# Mutations in an antibody Fv against a Paenibacillus DUF3221 domain-containing protein

The target was a DUF3221 domain-containing protein from Paenibacillus.

Target sequence: MGRVYKILDIHVLVIKDLATDDLEEDTNKLIQSNKYSEVYWISGVNLSEINIGDEIDITYDSLETSYPGILTAKKYTKLVDE

Starting Fv, with VH and VL each numbered sequentially: VH: EVQLVESGGGLVQPGGSLRLSCAASGFTIDEYNMSWVRQAPGKGLEWVANIFAGSDNKYYLDSLKGRFTISRDNAKNSLYLQMNSLRAEDTAVYYCARGYEIGKSDGVPWGQGTLVTVSS VL: DIQMTQSPSSLSASVGDRVTITCRASQGVSNYVAWYQQKPGKAPKLLLYAASKLQSGVPSRFSGSGSGTDFTLTISSLQPEDFATYYCQQQKDGKYTFGQGTKVEIK

The predicted pose of the binder on its target:
């Protein structure tokens, strides 16, 4: 599960447990800080269904173990606030 | 100001090689997807290659795979296209282009293009 | 590679006309389609992304629709500055293939 941080063309950068204050932070600064251990580039997400700041839960077949990680979504669910 | 400036075009004989450069300013090149796109005289746009943000993932037009190589140098903030085994049909203006970021209002920059002519 | 086929290849229109350009993908591309405008001697300009989202600074007379394989760019009331060549581009497979272009000319 992670929060949508950035969308470039068709790729979505998702960060687990992303603090709201960090949504506006520069990408390289945030990644190089090592503040977040689970950061992923996601493909296969419908761009009309998601927005920056959304929480999504992702199912995938494979993960490249780089940092950021790289995965293709098999399924995803947009989580709503309670 | 966000800018892209291509260079390295020129006249080359068939079978020759050429390296195109694209210098970026106003943004950090490895934070965006980058593309090479070409346009033969009087013809439409033809996508050549991509390199994706934060990774070394590269994609090529199938007919060019093995002859053309996209790369970037983050220290010089520059994108490159190495073109080998050039043919007459590779004659075109070559553009570099930055991908778009949703939520940004600063447009999607393209360079002015650099002409490559492959002729005996 | 995914092929993008534009129709028509060219058209003639008058200022104020409604113009429609279509693009068909050889396989499903979801909504991963962009539209570009190019004037002679200039680099292309992004008009729309994600099939229907208007790029900042693009006039609201431009609109897009479609999902899957069939996509449409519409200019609701053609202006003098809109005479140009238009391209669709798919982005689904990371290979950003263009259509062959549609030239919009003054009638």

Nothing here was measured: every structure and every effect on binding is a computed prediction.

## Round 1: VH tyrosine 100 to phenylalanine, VL glutamine 91 to glycine

With these two CDR3 mutations, the starting design was predicted to remain the better binder. VH Tyr100 had packed against target Asp9 and hydrogen-bonded to it through the backbone, while VL Gln91 only grazed target Ile10. Phenylalanine keeps the ring and backbone, but the variant could not be placed reliably on the target, so the cause remained unclear.

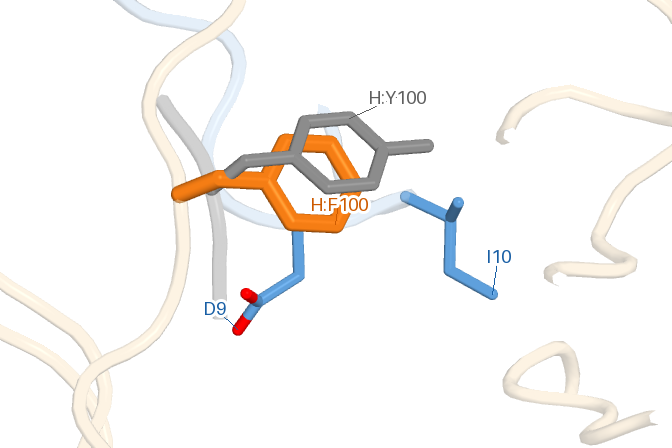
VH tyrosine 100 to phenylalanine near target Asp9 and Ile10, with the old side chain gray, the new one orange and target residues blue. Each close-up shows one of several predicted models, with close polar atoms joined by dashes; a bond that most other predictions lack is treated as absent in the text.

## Round 2: VH glutamate 101 to threonine, VL tyrosine 32 to histidine

This pair was computed to reduce affinity. VH Glu101, in CDR-H3, had formed a salt bridge with target Lys6 and packed against Leu8. VL Tyr32, in CDR-L1, had contacted target Ile10 and hydrogen-bonded to the Val45 backbone. No dependable binding mode emerged, and either mutation could have been responsible.

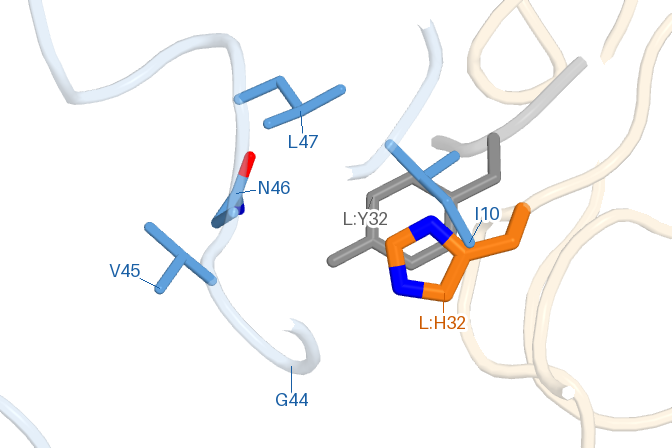
VL tyrosine 32 to histidine, with target Ile10, Val45 and Leu47.

## Round 3: VH glutamate 101 to leucine

With VH Leu101 as the only mutation, predicted binding appeared diminished, and the complex was again uncertain. Leucine offers a hydrophobic surface to target Leu8 but cannot pair with Lys6. Since threonine also lacks a charge, both results suggested that the salt bridge mattered in this design.

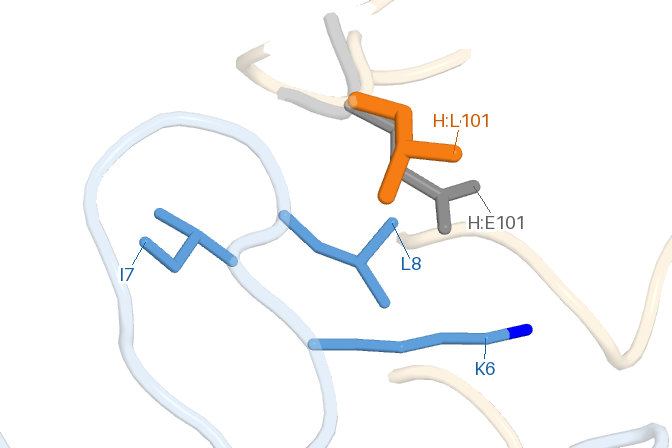
VH glutamate 101 to leucine, with target Lys6, Ile7 and Leu8.

## Round 4: VH serine 55 to arginine

This CDR-H2 mutation tended to improve modelled binding, and the variant became the working design. VH Ser55 had scarcely reached target Ile70, whereas arginine packed against both Ile70 and Trp41. Its length, and a flat guanidinium group suited to aromatic neighbours, probably let it cover strand residues beyond the reach of serine.

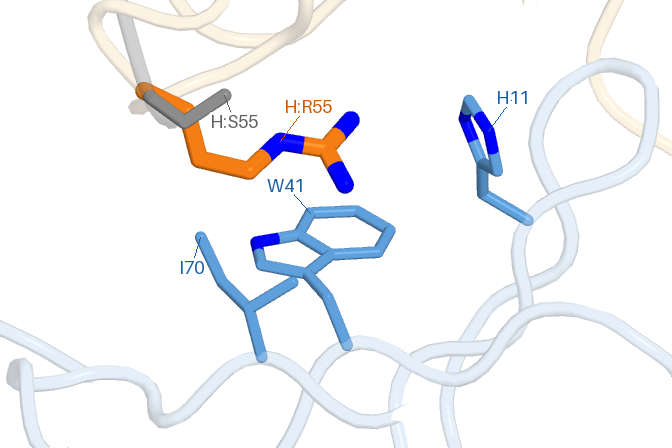
VH serine 55 to arginine, with target His11, Trp41 and Ile70.

## Round 5: VH asparagine 57 to alanine, VH isoleucine 102 to valine, VL tyrosine 32 to aspartate

The triple mutant was expected to bind about as well as the working design, and was not carried forward. VH Ala57, in CDR-H2, gave up a marginal contact with target Ile70. VH Val102, in CDR-H3, preserved isoleucine's packing and backbone hydrogen bond with target Ile7. VL Asp32 still touched target Ile10 but lost the Leu47 contact and the Val45 hydrogen bond, losses that were apparently tolerated or offset.

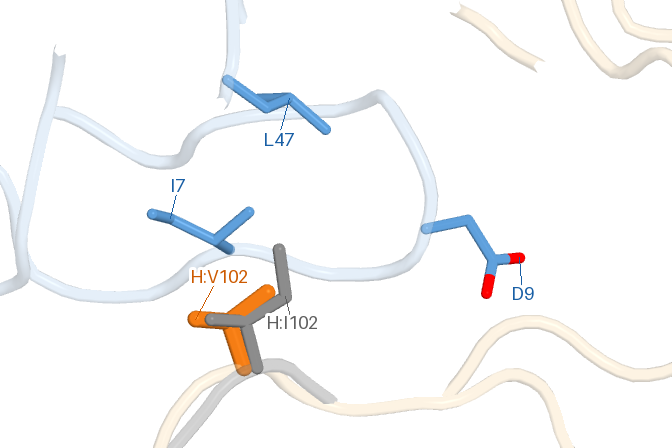
VH isoleucine 102 to valine, with target Ile7, Asp9 and Leu47.

## Round 6: VH asparagine 57 to phenylalanine, VH glycine 99 to serine, VL glutamine 91 to glutamate

These mutations were predicted to leave the Fv less able to bind. The original residues had made only glancing contacts: VH Asn57 with target Ile70, VH Gly99 (CDR-H3) with Asp9, and VL Gln91 with Asp9 and Ile10. Crowding or charge repulsion near Asp9 was plausible, but no trustworthy complex was available to show it.

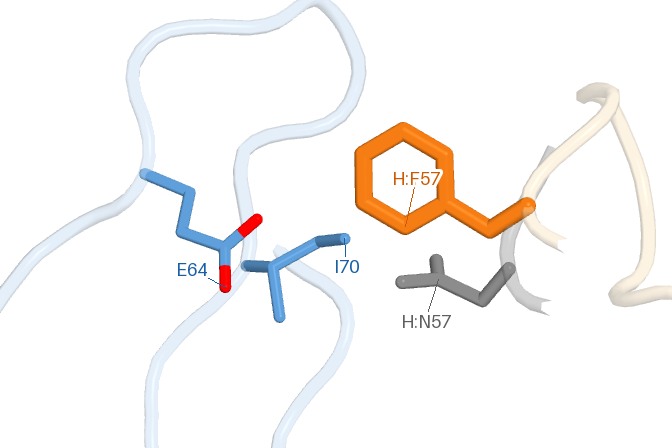
VH asparagine 57 to phenylalanine, with target Glu64 and Ile70.

## Round 7: VH aspartate 30 to threonine, VH glycine 99 to aspartate, VH isoleucine 102 to asparagine

Against this variant, the working design was predicted to be by far the better binder. VH Asp30, in CDR-H1, had by now only brushed target Asn28. VH Asp99 brought a negative charge to a position beside target Asp9, and VH Asn102 put a polar group where isoleucine had met target Ile7. Either could have been costly, but the binding mode was unresolved.

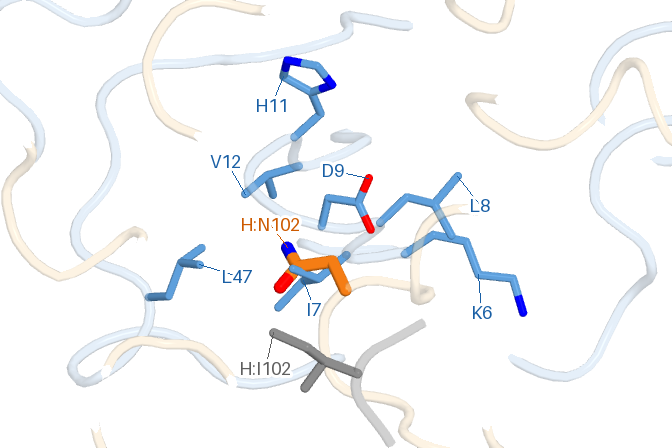
VH isoleucine 102 to asparagine, laid onto the earlier design's pose, with target Ile7, Leu8 and Asp9.

## Round 8: VH tyrosine 32 to isoleucine, VH tyrosine 100 to arginine

The double mutation was computed to lower affinity and gave no convincing complex. VH Tyr32, in CDR-H1, had rested on target Leu8, and VH Tyr100 on Asp9. Arginine might seem a natural partner for aspartate, but the existing hydrogen bonds used the VH backbone and may have depended more on loop shape than on charge.

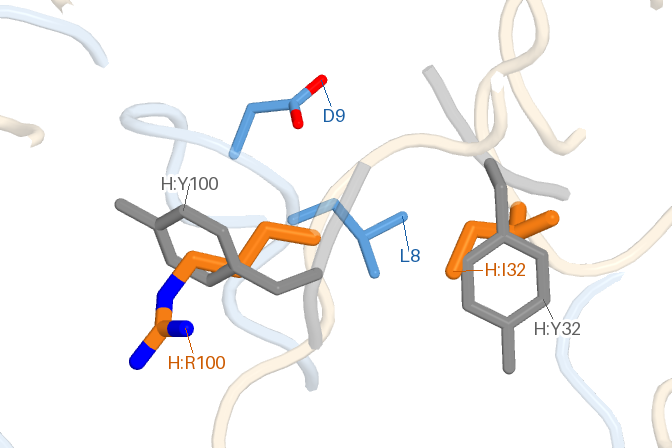
VH tyrosine 100 to arginine and VH tyrosine 32 to isoleucine, with target Leu8 and Asp9.

## Round 9: VH asparagine 57 to leucine, VH glycine 99 to tyrosine, VL lysine 53 to glutamine

With these three mutations, modelled binding appeared weaker and the orientation was uncertain. VL Lys53, in CDR-L2, had packed against target Ser48, and VH Asn57 had lain near target Ile70. All three replacements of VH Gly99 had now accompanied a predicted loss, hinting at little room beside target Asp9, although none was tested alone.

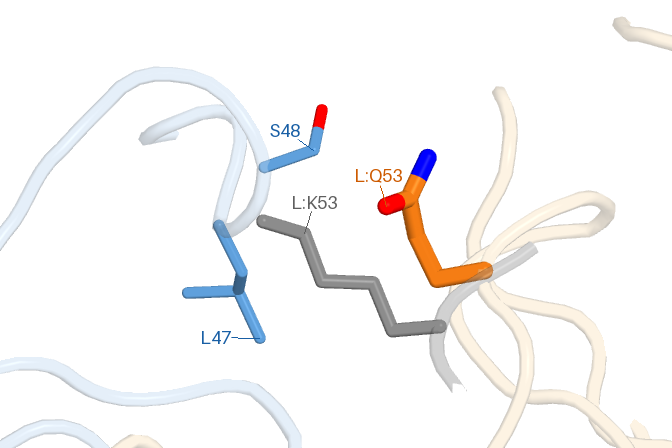
VL lysine 53 to glutamine, with target Leu47 and Ser48.

## Round 10: VH glycine 54 to tyrosine, VL asparagine 31 to aspartate

This pair tended to strengthen predicted binding, and both mutations entered the working design. In CDR-H2, VH Gly54 had made no stable contact, whereas tyrosine packed against target Leu8, Thr27, Asn28 and Trp41.

In CDR-L1, VL Asn31 had only skimmed target Asn46, Leu47 and Ser48. Aspartate packed against the first two and hydrogen-bonded to the Leu47 and Ser48 backbone and the Ser48 side chain. A carboxylate suits the exposed amides at the start of a helix, which probably explained this fit.

VL Tyr32 also gained contacts with target Gly44 and Val45, while VH Glu31 lost contacts with target Thr27 and Asn28. Neither mutation could be credited separately.

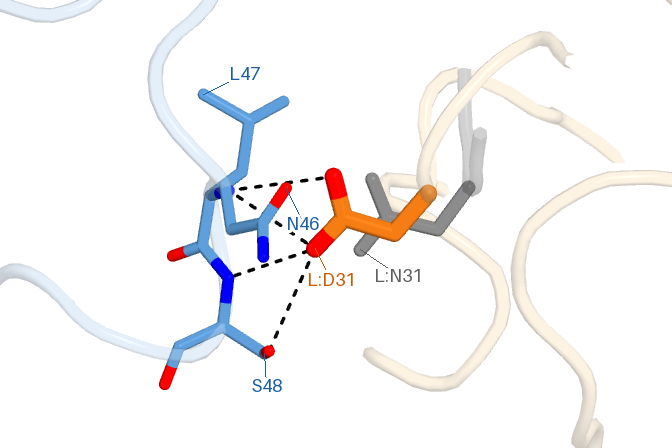
VL asparagine 31 to aspartate, with target Asn46, Leu47 and Ser48.

## Round 11: VH isoleucine 102 to valine, VL serine 30 to leucine, VL tyrosine 32 to asparagine

This mutant was expected to bind more tightly than the working design, and replaced it. VH Val102 again preserved the contacts with target Ile7. VL Ser30 had hardly touched target Asn46, but leucine packed against Gly44 and Val45. The smaller VL Asn32 gave up that packing and tyrosine's Leu47 contact and Gly44 hydrogen bond, yet kept the Ile10 contact and the Val45 backbone hydrogen bond.

The two CDR-L1 residues seemed to divide tyrosine's work between them. New hydrogen bonds also joined VH Asn33 to target His11 and the VL Asp31 backbone to target Asn46.

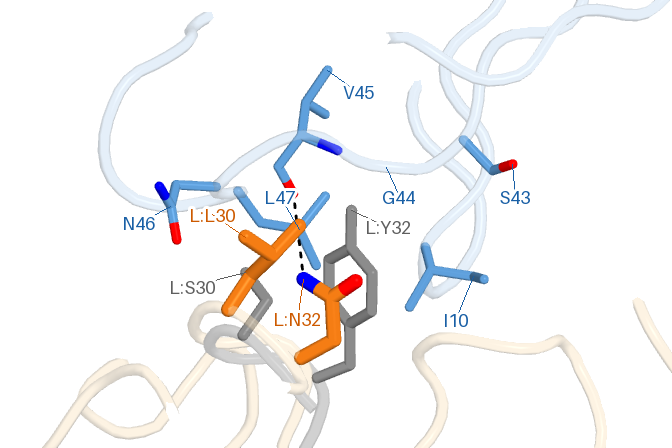
VL tyrosine 32 to asparagine and VL serine 30 to leucine, with target Ile10, Gly44, Val45 and Asn46.

## Round 12: VH phenylalanine 52 to histidine, VH tyrosine 54 to threonine

These CDR-H2 mutations were predicted to leave the Fv a poorer binder. VH His52 kept phenylalanine's packing on target His11, hydrogen-bonded to it and reached Trp41. VH Thr54 hydrogen-bonded to target Trp41 but lost tyrosine's broad packing, and VH Arg55 lost its hold on target His11 and Trp41. The new hydrogen bonds apparently did not repay the lost contacts.

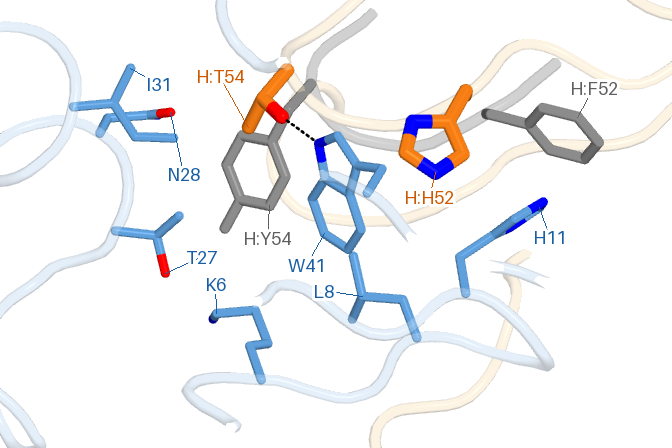
VH tyrosine 54 to threonine and VH phenylalanine 52 to histidine, with target Leu8, His11, Thr27, Asn28 and Trp41.

## Round 13: VH asparagine 33 to phenylalanine, VH arginine 55 to isoleucine, VL glycine 94 to histidine

This variant was predicted roughly to match the working design, which was retained. VH Phe33, in CDR-H1, traded hydrogen bonds with target Asp9 and His11 for packing on Leu8, His11 and Trp41. VH Ile55 contacted target Ile70 in place of His11 and Trp41. VL His94, in CDR-L3, packed against target His11 and hydrogen-bonded to Ser43, where glycine had only grazed Ile10. The salt bridge to target Lys6 disappeared, although VH Tyr54 gained a hydrogen bond to that lysine. Gains and losses seemed to cancel.

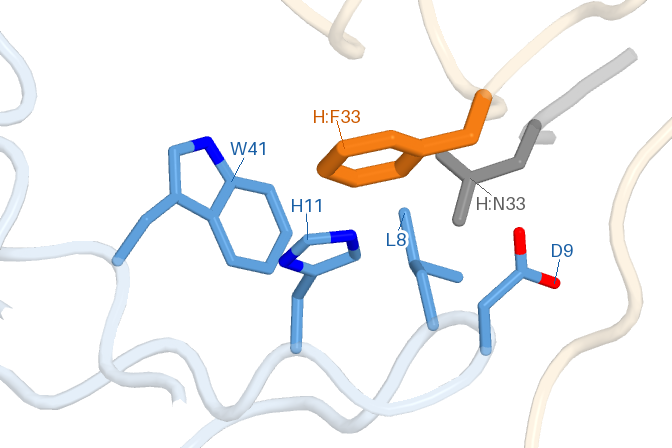
VH asparagine 33 to phenylalanine, with target Leu8, Asp9, His11 and Trp41.

## Round 14: VL asparagine 32 to aspartate

This single mutation was computed to reduce affinity sharply. VL Asp32 still touched target Ile10 but lost the hydrogen bond to the Val45 backbone, probably because a carboxylate cannot donate to a carbonyl. VH Asn33 and Tyr54 also lost contacts, although VH Asp30 and Glu31 gained hydrogen bonds to target Asn28.

Aspartate had been tolerated here in round 5, so the lost bond was unlikely to be the whole explanation. It now sat beside VL Asp31, and the adjacent charges may have unsettled the loop.

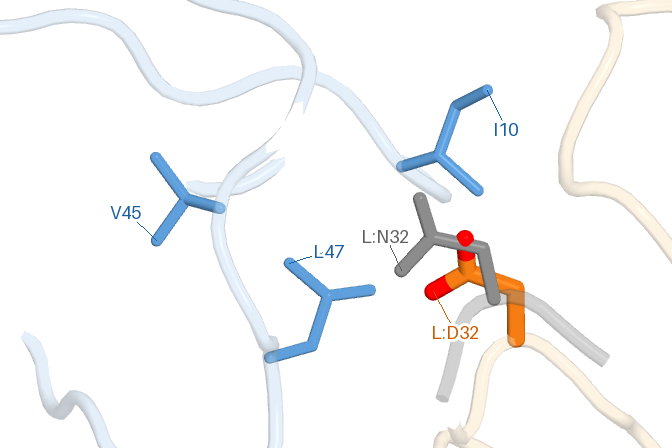
VL asparagine 32 to aspartate, with target Ile10, Val45 and Leu47.

## Round 15: VH arginine 55 to isoleucine, VL valine 33 to leucine

With this pair, predicted binding appeared reduced. VH Ile55 again exchanged the His11 hydrogen bond and Trp41 packing on the target for contact with Ile70, while neither residue at VL 33, in CDR-L1, made a stable contact. VH Asn57 gained a hydrogen bond to target Glu64, but VH Asn33 lost packing on target Asp9. The accompanying mutations in round 13 may have compensated for losing arginine, though an indirect effect of VL Leu33 could not be excluded.

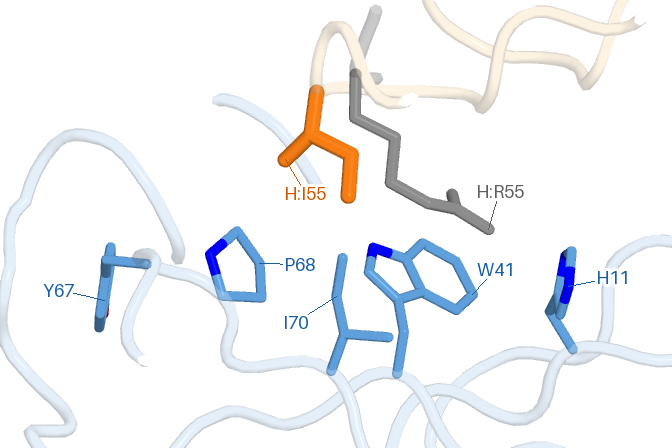
VH arginine 55 to isoleucine, with target His11, Trp41 and Ile70.

## What the target wanted from a binder

The best design came from round 11 and was predicted, with a confidently modelled interface, to bind far better than the start. It carried VH Tyr54, Arg55 and Val102 with VL Leu30, Asp31 and Asn32.

Final sequence: VH: EVQLVESGGGLVQPGGSLRLSCAASGFTIDEYNMSWVRQAPGKGLEWVANIFAYRDNKYYLDSLKGRFTISRDNAKNSLYLQMNSLRAEDTAVYYCARGYEVGKSDGVPWGQGTLVTVSS VL: DIQMTQSPSSLSASVGDRVTITCRASQGVLDNVAWYQQKPGKAPKLLLYAASKLQSGVPSRFSGSGSGTDFTLTISSLQPEDFATYYCQQQKDGKYTFGQGTKVEIK

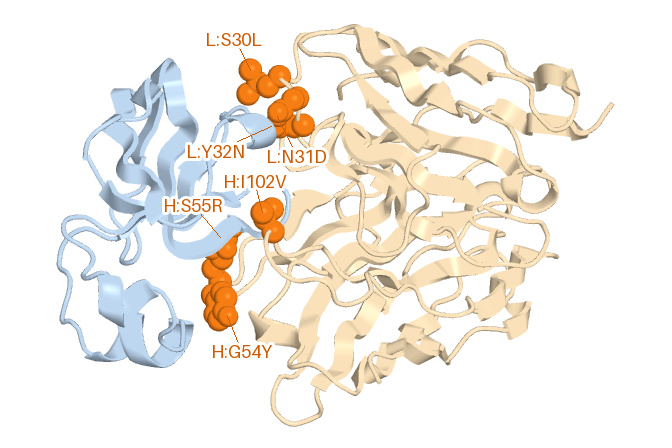
The final complex, with the target pale blue, the Fv pale orange and side chains that differ from the start as orange spheres.

The predictions favored keeping CDR-H3 against the target's Lys6 to Asp9 segment, with an acid at VH 101, a branched hydrophobic residue at VH 102 and tyrosine at VH 100. VH Asn33 and VL Tyr96 supplied further hydrogen bonds to target Asp9.

Around target His11 and Trp41, they favored large side chains: phenylalanine at VH 52, tyrosine at VH 54 and arginine at VH 55. Along target Gly44 to Ser48, they favored a hydrophobic residue at VL 30, a carboxylate at VL 31 and a neutral hydrogen-bond donor at VL 32.

They argued most clearly against a second acid beside VL Asp31 and against removing the VH 101 charge without compensation. Enlarging VH Gly99, shrinking VH Tyr54 and making VH 102 polar also looked unfavorable, though only in combination with other mutations.